# Mutating a helical minibinder against a Corynebacterium PhoU domain-containing protein

Target, a PhoU domain-containing protein from Corynebacterium (possibly a single domain of it): MVAMAKLARESMRHASQALADQDLEAAEGAMTESDALGDIHRRCEDRALQLLARETPVATELRQVLAYIQVGQDLMRMSSLAKSVSKIARQYHPSPTLPAEIVPLVMDMAQAADTMAERVCAMITDGTQELSLDDADDVIDTISAELTDAAKSEAWQYTNCHAVDTALISRFYERFADHCVSIARQLTFIATAER

Starting binder, 82 residues: HGDDDDEEIERRLRIIAKKIKAAVKALMPVMIEIDRAMDDDDGDDEDDDELERLHAIQRALIRQLYALIDEYDAEAEKLRRN

Predicted structure:
Amino acid sequence: MVAMAKLARESMRHASQALADQDLEAAEGAMTESDALGDIHRRCEDRALQLLARETPVATELRQVLAYIQVGQDLMRMSSLAKSVSKIARQYHPSPTLPAEIVPLVMDMAQAADTMAERVCAMITDGTQELSLDDADDVIDTISAELTDAAKSEAWQYTNCHAVDTALISRFYERFADHCVSIARQLTFIATAER
Amino acid sequence: HGDDDDEEIERRLRIIAKKIKAAVKALMPVMIEIDRAMDDDDGDDEDDDELERLHAIQRALIRQLYALIDEYDAEAEKLRRN
Repeated sequence: MVAMAKLARESMRHASQALADQDLEAAEGAMTESDALGDIHRRCEDRALQLLARETPVATELRQVLAYIQVGQDLMRMSSLAKSVSKIARQYHPSPTLPAEIVPLVMDMAQAADTMAERVCAMITDGTQELSLDDADDVIDTISAELTDAAKSEAWQYTNCHAVDTALISRFYERFADHCVSIARQLTFIATAER
Repeated sequence: HGDDDDEEIERRLRIIAKKIKAAVKALMPVMIEIDRAMDDDDGDDEDDDELERLHAIQRALIRQLYALIDEYDAEAEKLRRN
């Protein structure tokens, strides 16, 4: 689970680098990390299935297995979103993926998303930690709304492809953040039930 | 008589445990199918709709399991009071 969390974080870090610097190696790295996470996820799901099949349900243990399943799926979706960002960056390569005036806003979203993923990694590593994601989630929500409105605006002065891809990228970071929040809620739920 | 009450509580616990086991058995093939759908995903919209349907089924089964676990815990608490 910790290894999956680190790969999910690193995949989006590399995807963000591909957007910022038109770095094809970073885009390919994000895809490789997503594939590696998928392999670990399959092994974790096989383990969860074995636990469900062999062990008599005890409320605390069953809650932990269910949370483990949900956290693994959220991490898998986070890496899939990073892969989607990287695919867009790769399609534009060697040209910039984003208009120059848009890049700073997307990089602020990327930094907020990385902060959330870092806190998720910490909470998975130490299940007794409770870290707020609210500040970073608010940053992403605010910028995503701003970019979506700009892309729909009659004042949009870039191509229609840039408008669509800017909106898609902002949605991918927003969904990445949603999965981080989902993981934090699952970890809090199992910690509270154990008391 | 407290022994008779305990026997009835234990009977209800066994019933709830059977329901939990049945729901777990229903969940496992859904998890397998989600994994297969994710492996075959090339961004096709039909694959996205099927994956969303499978996730909805999974969420419903997990909600049912949490409710059954809560029911089990409430019944088990009666044994600790007796």

The site lies mostly on the target's helices. It includes a hydrophobic group (L49, L52, L62, L66, I69), a polar stretch (Q70, Q73, D74, H179, S182) and several arginines (R42, R63, R77, R171, R175). The binder has two main helices joined by an acidic loop, and its starting sequence has no reliably predicted placement on the target.

All structures and outcomes here are computer predictions of how well the two chains fit, and none is measured. Each mutant is built on the running best and compared with it. Below, residues labelled "target" belong to the target and all others to the binder.

## M31Y and L65F

With M31Y and L65F, the modelled interaction gets weaker. Both put an aromatic ring in place of an aliphatic or sulfur-bearing side chain, at 31 in helix 1 and 65 in helix 2. Neither parent nor mutant docks convincingly, so there are no dependable contacts to explain the decline. The starting sequence remains the running best.

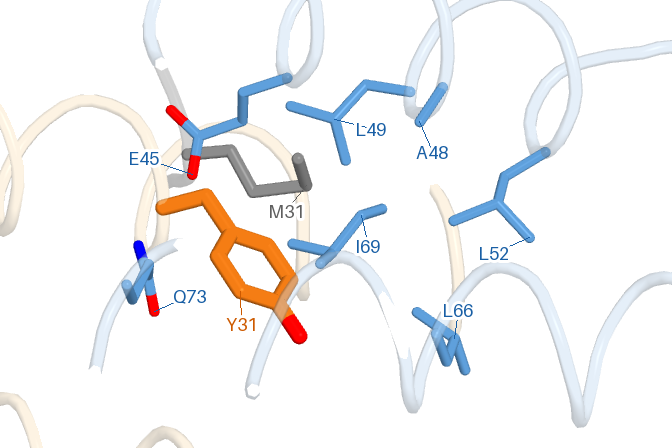
M31Y near target E45, L49, L52 and I69, with the old side chain gray, the new one orange and target residues blue. Dashes in these pictures mark polar contacts in a single prediction; the text counts only contacts that most of the models share.

## L65Q

L65Q alone also weakens the modelled interaction. Glutamine brings a polar amide to a hydrophobic position in helix 2, but the binder's placement is still too uncertain to say what that amide meets. The mutation is dropped.

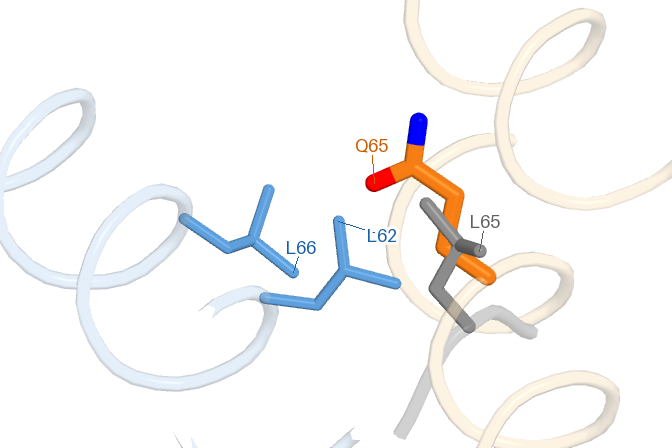
L65Q with target L62 and L66.

## M31Q, D35E, Q58M and I62L

Combining M31Q, D35E, Q58M and I62L gives a weaker modelled interaction. In helix 1, a methionine turns polar and an acid lengthens. In helix 2, a glutamine turns nonpolar and a branch point moves. No trustworthy binding mode emerges, and the loss cannot be assigned to any one mutation. None is kept.

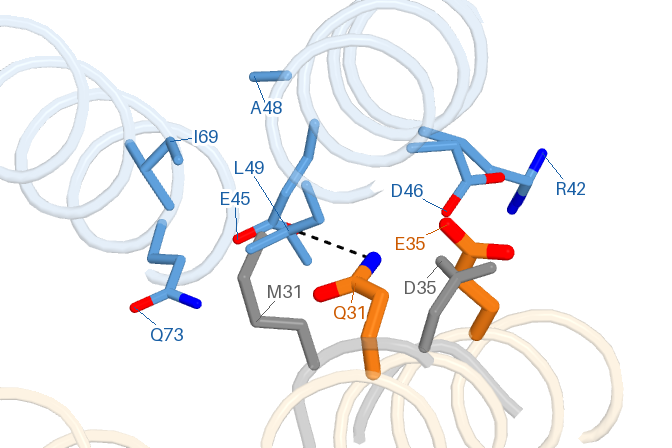
M31Q and D35E among target R42, E45, L49, I69 and Q73.

## L65T

L65T leaves the modelled interaction about the same. Threonine is smaller than leucine, branched and partly polar, and the binder still finds no settled position. Without contacts, it is unclear why threonine is tolerated where glutamine is not. The running best keeps L65.

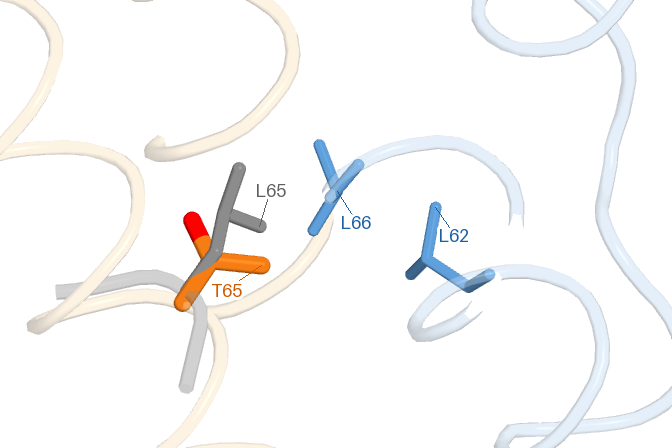
L65T with target L62 and L66.

## H55F

H55F makes the modelled interaction much stronger. The binder now takes up a defined position, with F55 in helix 2 lying against target Q73, R77 and H179.

Those neighbours are polar, but their amide, guanidinium and imidazole groups are flat, and arginine also offers a long aliphatic stem. A phenyl ring can rest on such surfaces without needing hydrogen-bond partners, and it is cheaper to bury than histidine. That plausibly explains how a single mutation anchors the binder. This mutant becomes the running best.

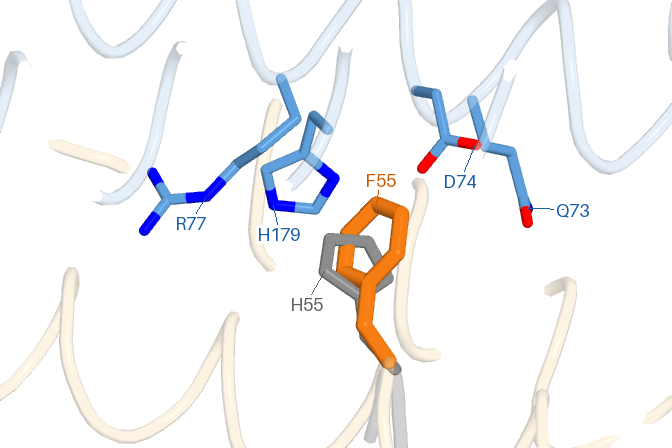
H55F with target Q73, D74, R77 and H179, the old binder laid onto the new pose.

## G43I

The modelled interaction gets stronger with G43I. In the loop, G43 only grazes target S84 and K87, and I43 makes similarly faint contact with target S80. Farther off, I62 comes to rest against target L66, while Y66 loses a hydrogen bond to target Q70.

The local contacts do not explain the gain. Replacing glycine may restrict the loop and adjust how the helices sit, though that is an inference. I43 joins the running best.

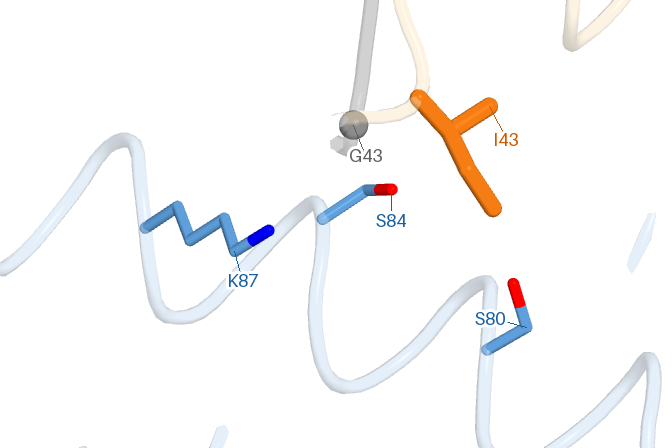
G43I with target S80, S84 and K87.

## E52D, R59Y, Y72W and N82Q

E52D, R59Y, Y72W and N82Q together weaken the modelled interaction. In helix 2, E52 forms a salt bridge with target R77, lies along target R175 and H179, and hydrogen-bonds to that histidine. The shorter D52 pairs with both arginines but no longer reaches target H179.

Y59 gains contacts that the loosely placed R59 lacks, resting on target Q70 and hydrogen-bonding to target D74 and H179. W72 just brushes target A59, and the terminal residue 82 stays clear of the target. Elsewhere, M28 meets target L52 and I62 leaves target L66. Lost reach at 52 is a possible cause, but it is not isolated. The set is discarded.

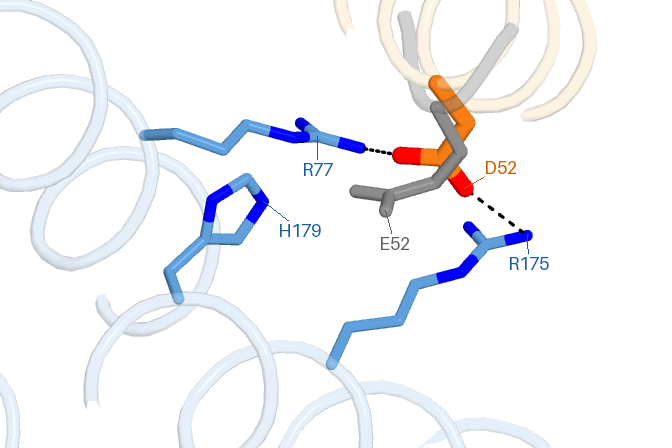
E52D with target R77, R175 and H179.

## D35E

D35E on its own makes no real difference to the modelled interaction. In helix 1, D35 hydrogen-bonds to target H41 and Q73 while sitting close to the like charge of target E45. Glutamate keeps those bonds and adds some surface contact, but the acids remain neighbours. M38 gains contact with target Q73 as I62 loses target L66. Extra length seems to leave the balance unchanged, and the running best keeps D35.

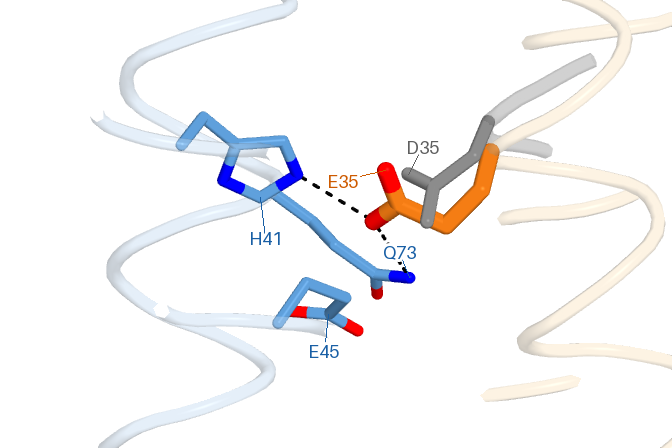
D35E with target H41, E45 and Q73.

## L51Y

L51Y makes the modelled interaction much weaker. L51 in helix 2 sits against target R77, whereas tyrosine hardly reaches it. M38 and the backbone of D48 also let go of that arginine, and D35 loses its hydrogen bond to target Q73. New contacts from V24 and M28 to target L62, L52 and A53 do not compensate.

The larger ring probably fits poorly here and disturbs the whole cluster around target R77. L51 stays.

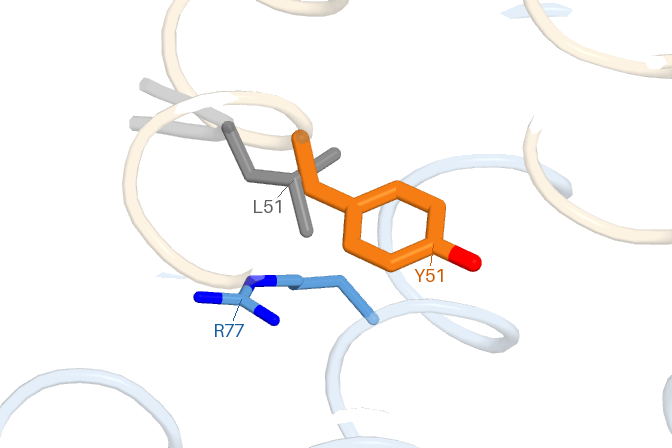
L51Y with target R77.

## M28V and L51N

A large drop in the modelled interaction follows M28V and L51N. V28 in helix 1 keeps the methionine's contact with target L49 and adds target L52, which M31 now also meets. N51, however, has no lasting contact with the target. I34 comes away from target Q73, and D35 loses its bonds to target H41 and Q73.

M28V may contribute, but both replacements at 51 give up close contact with target R77, which suggests that leucine's size and nonpolar shape suit this spot. Neither mutation is carried forward.

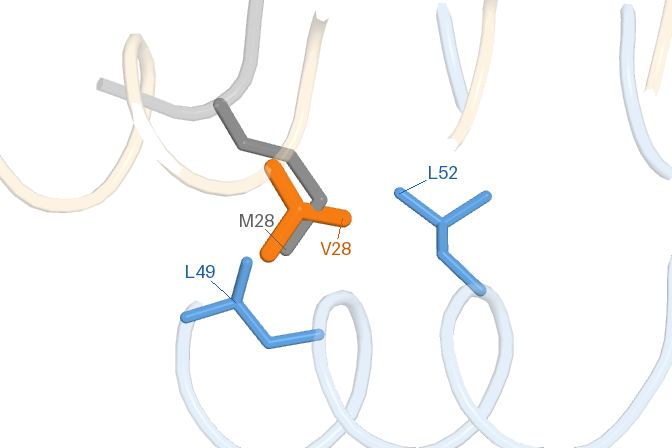
M28V with target L49 and L52.

## K21R, D35Y, M38I and E52F

The modelled interaction weakens with K21R, D35Y, M38I and E52F. In helix 1, K21 has a salt bridge to target E55, while R21 only skims target T56. Y35 trades the aspartate's hydrogen bonds for contact with target H41 and R42. I38 keeps target M76 but exchanges target R77 for target Q73.

F52 still lies on target R175, yet it cannot form the salt bridge to target R77 or the hydrogen bond to target H179. The D48 backbone loses target R77 too. Several polar links vanish at once, which probably outweighs the added nonpolar surface. The running best is unchanged.

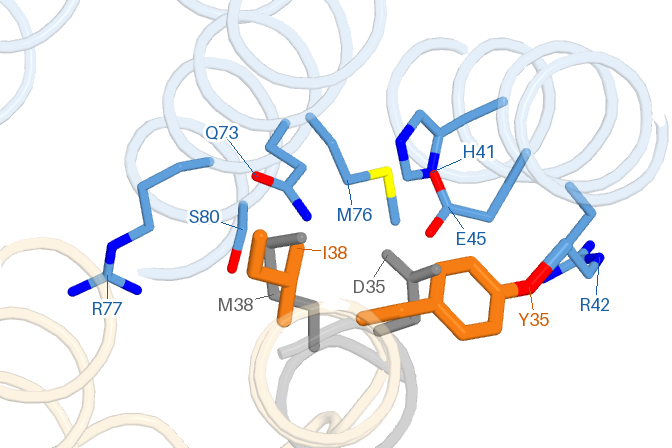
D35Y and M38I with target H41, R42, E45, Q73, M76 and R77.

## D73P

After D73P, the modelled interaction is essentially unchanged. D73, late in helix 2, forms a salt bridge with target R63, and proline makes no steady contact. Proline also tends to disrupt helices, so the tolerance suggests that this position is peripheral to the interface. With nothing gained, D73 is retained.

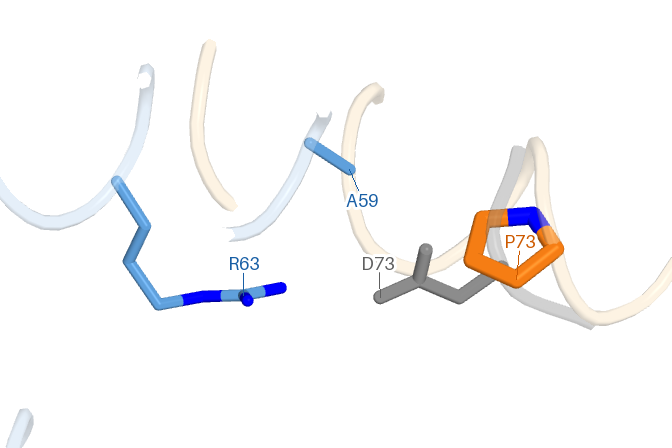
D73P with target A59 and R63.

## D49S

D49S yields a weaker modelled interaction. D49 in helix 2 forms salt bridges with target R171 and R175, whereas serine keeps only a hydrogen bond to target R175. I62 also slips off target L66. A neutral hydroxyl appears to be a poor substitute for a carboxylate facing this basic patch, and the running best keeps D49.

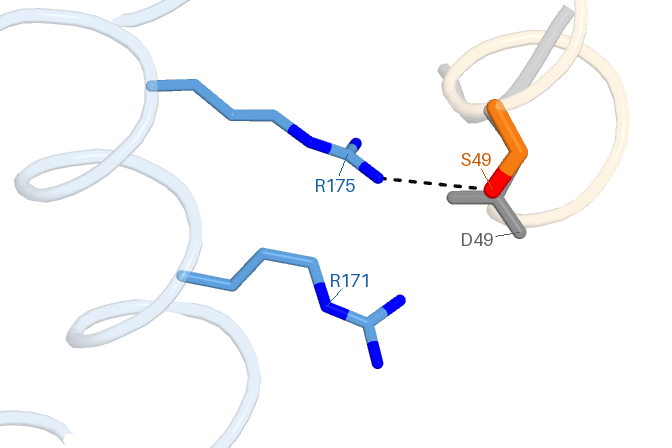
D49S with target R171 and R175.

## R59Y and I69L

R59Y with I69L strengthens the modelled interaction. Both are in helix 2. R59 has only glancing contact with target Q70, H179 and S182. Y59 settles against target Q70, D74 and S182 and hydrogen-bonds to target D74, H179 and S182, so its ring and hydroxyl both find a use.

L69 keeps the isoleucine's contacts with target L62 and R63, loses target A59 and adds a backbone hydrogen bond with target R63. Nearby, Y66 gains a bond to the backbone of target R63 and contact with target Q186.

R59Y also appears in the weaker mutant containing E52D, so its effect may depend on its companions, and the credit here stays with the pair. Both enter the running best.

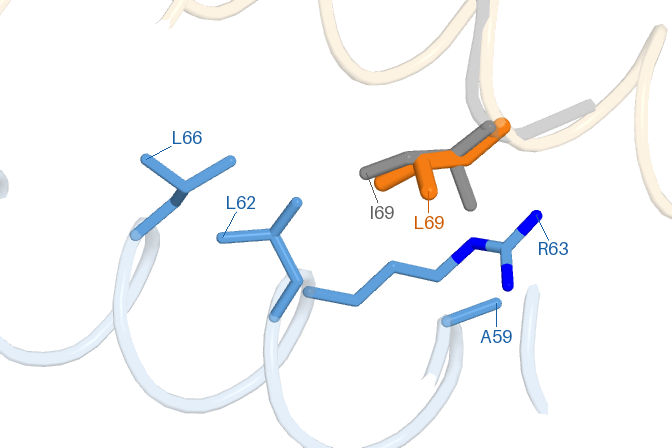
I69L with target A59, L62, R63 and L66.

## I34Q, D35N, Q58M and Y72W

With I34Q, D35N, Q58M and Y72W, the modelled interaction grows stronger. In helix 1, Q34 hydrogen-bonds to target Q73, which I34 simply leans on. N35 keeps its bond to target Q73, gives up target H41 and now hydrogen-bonds to target E45. An amide can donate to the carboxylate that aspartate and glutamate both repel, a plausible benefit.

In helix 2, M58 exchanges the glutamine's hydrogen bond to target Q73 for contact along target Q70 and Q73. W72 again only brushes target A59. Elsewhere, D48 meets target F172, the M31 backbone loses its bond to target Q73, and D41 approaches the like charge of target D35. The individual contributions are unresolved, and all four mutations are carried forward.

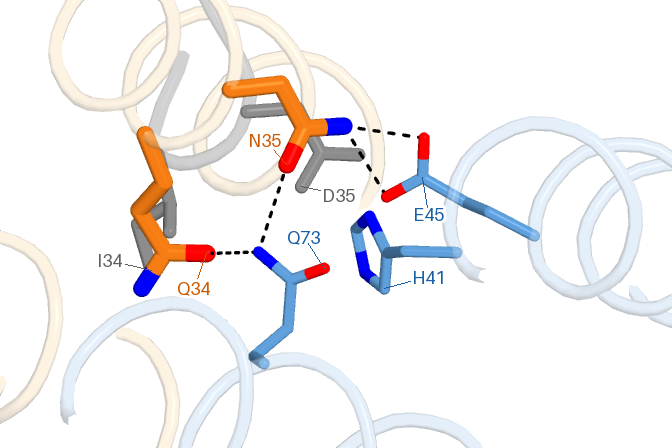
D35N and I34Q with target H41, E45 and Q73.

## K21D, D41F, D48Q and D70Q

K21D, D41F, D48Q and D70Q leave the modelled interaction far weaker. Reversing the charge at 21 breaks the salt bridge to target E55. In the loop, F41 escapes the repulsion from target D35 but loses the aspartate's links to target K83 and K87.

D48, early in helix 2, bridges target R77 and R175 and touches target F172, while Q48 only hydrogen-bonds to target S80. Q70 barely reaches target R63, the salt-bridge partner of D70. The binder shifts, N35 loses its hydrogen bonds and M38 leaves target R77. Removing so many charge pairs is the likely cause, and the mutant is set aside.

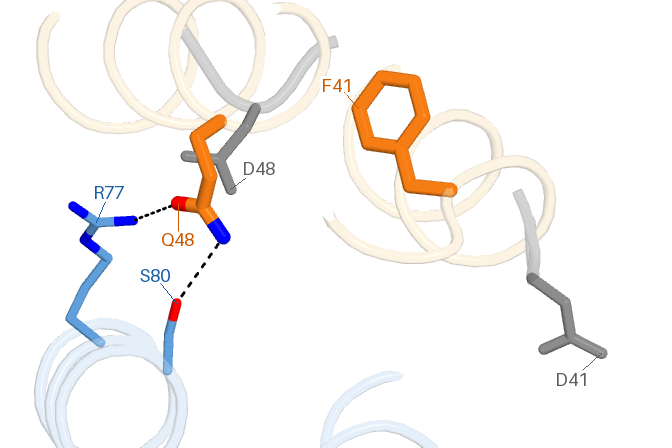
D48Q and D41F with target R77 and S80, the old binder laid onto the new pose.

## M28I, F55L, Y59L and D70E

The modelled interaction falls sharply with M28I, F55L, Y59L and D70E. L55 still touches target Q73 and R77 but loses target D74 and H179. L59 retains only target Q70, with none of the tyrosine's hydrogen bonds. E70 keeps its charge yet no longer forms the salt bridge to target R63.

I28 spreads from target L49 onto target L52 and A53, but the binder moves and N35 loses its bonds to target E45 and Q73. Losing both rings probably matters most, although no mutation is isolated here. None is kept.

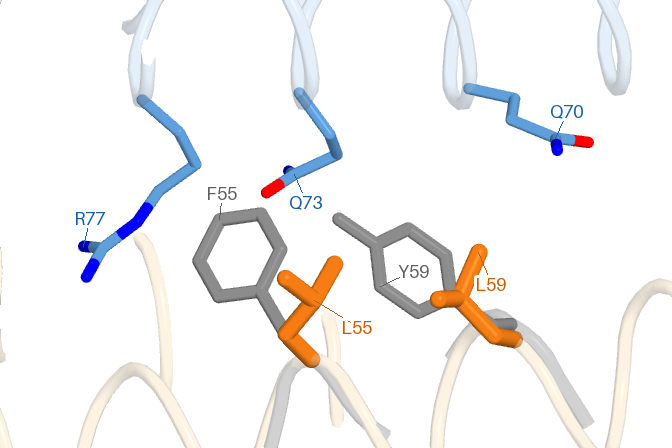
F55L and Y59L with target Q70, Q73 and R77, the old binder laid onto the new pose.

## The overall best design

The best design carries I34Q, D35N, G43I, H55F, Q58M, R59Y, I69L and Y72W. Its modelled interaction is much stronger than that of the start, and its interface is predicted with confidence.

Final sequence: HGDDDDEEIERRLRIIAKKIKAAVKALMPVMIEQNRAMDDDDIDDEDDDELERLFAIMYALIRQLYALLDEWDAEAEKLRRN

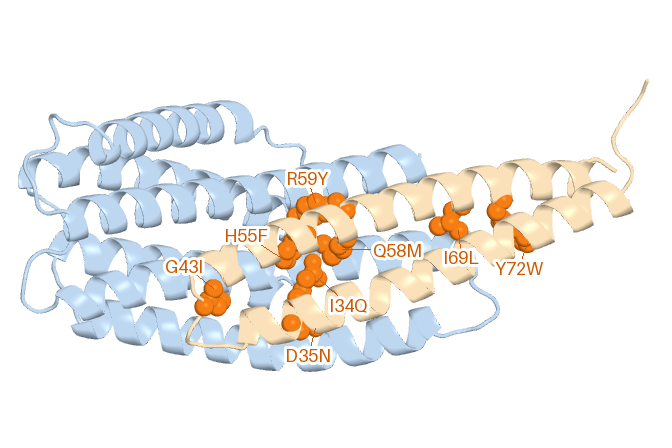
The whole final complex, with the target pale blue, the binder pale orange and side chains that differ from the start as orange spheres.

## What this target wants from a binder

The predictions favor a central anchor on helix 2: phenylalanine at 55 against target Q73, D74, R77 and H179, and leucine at 51 against target R77. Single mutations support both. Tyrosine at 59 extends this core with hydrogen bonds to target D74, H179 and S182, though it is only tested in combination.

They also favor acids at 48, 49 and 52 facing target R77 and R175, with the clearest evidence at 49 and a glutamate's reach apparently useful at 52. Neutral amides at 34 and 35 suit target Q73 and E45, and isoleucine is preferred to glycine at loop position 43, perhaps indirectly.

Nonpolar side chains fill out the modelled interface. V24, M28 and M31 cover target L49, L52 and I69, M38 meets target M76 and R77, and M58 lies along target Q70 and Q73. I62, L65, Y66 and L69 gather around target L62, R63 and L66. K21, D41 and D70 add salt bridges at the edges, while positions 72 and 73 seem to matter little.

The predictions disfavor a bulky ring or a small polar residue at 51, removal of the acids that face the target's arginines, and mutants that shrink both 55 and 59 to leucine. Extra contact with target L52 repeatedly fails to make up for losses around target Q73, R77 and H179.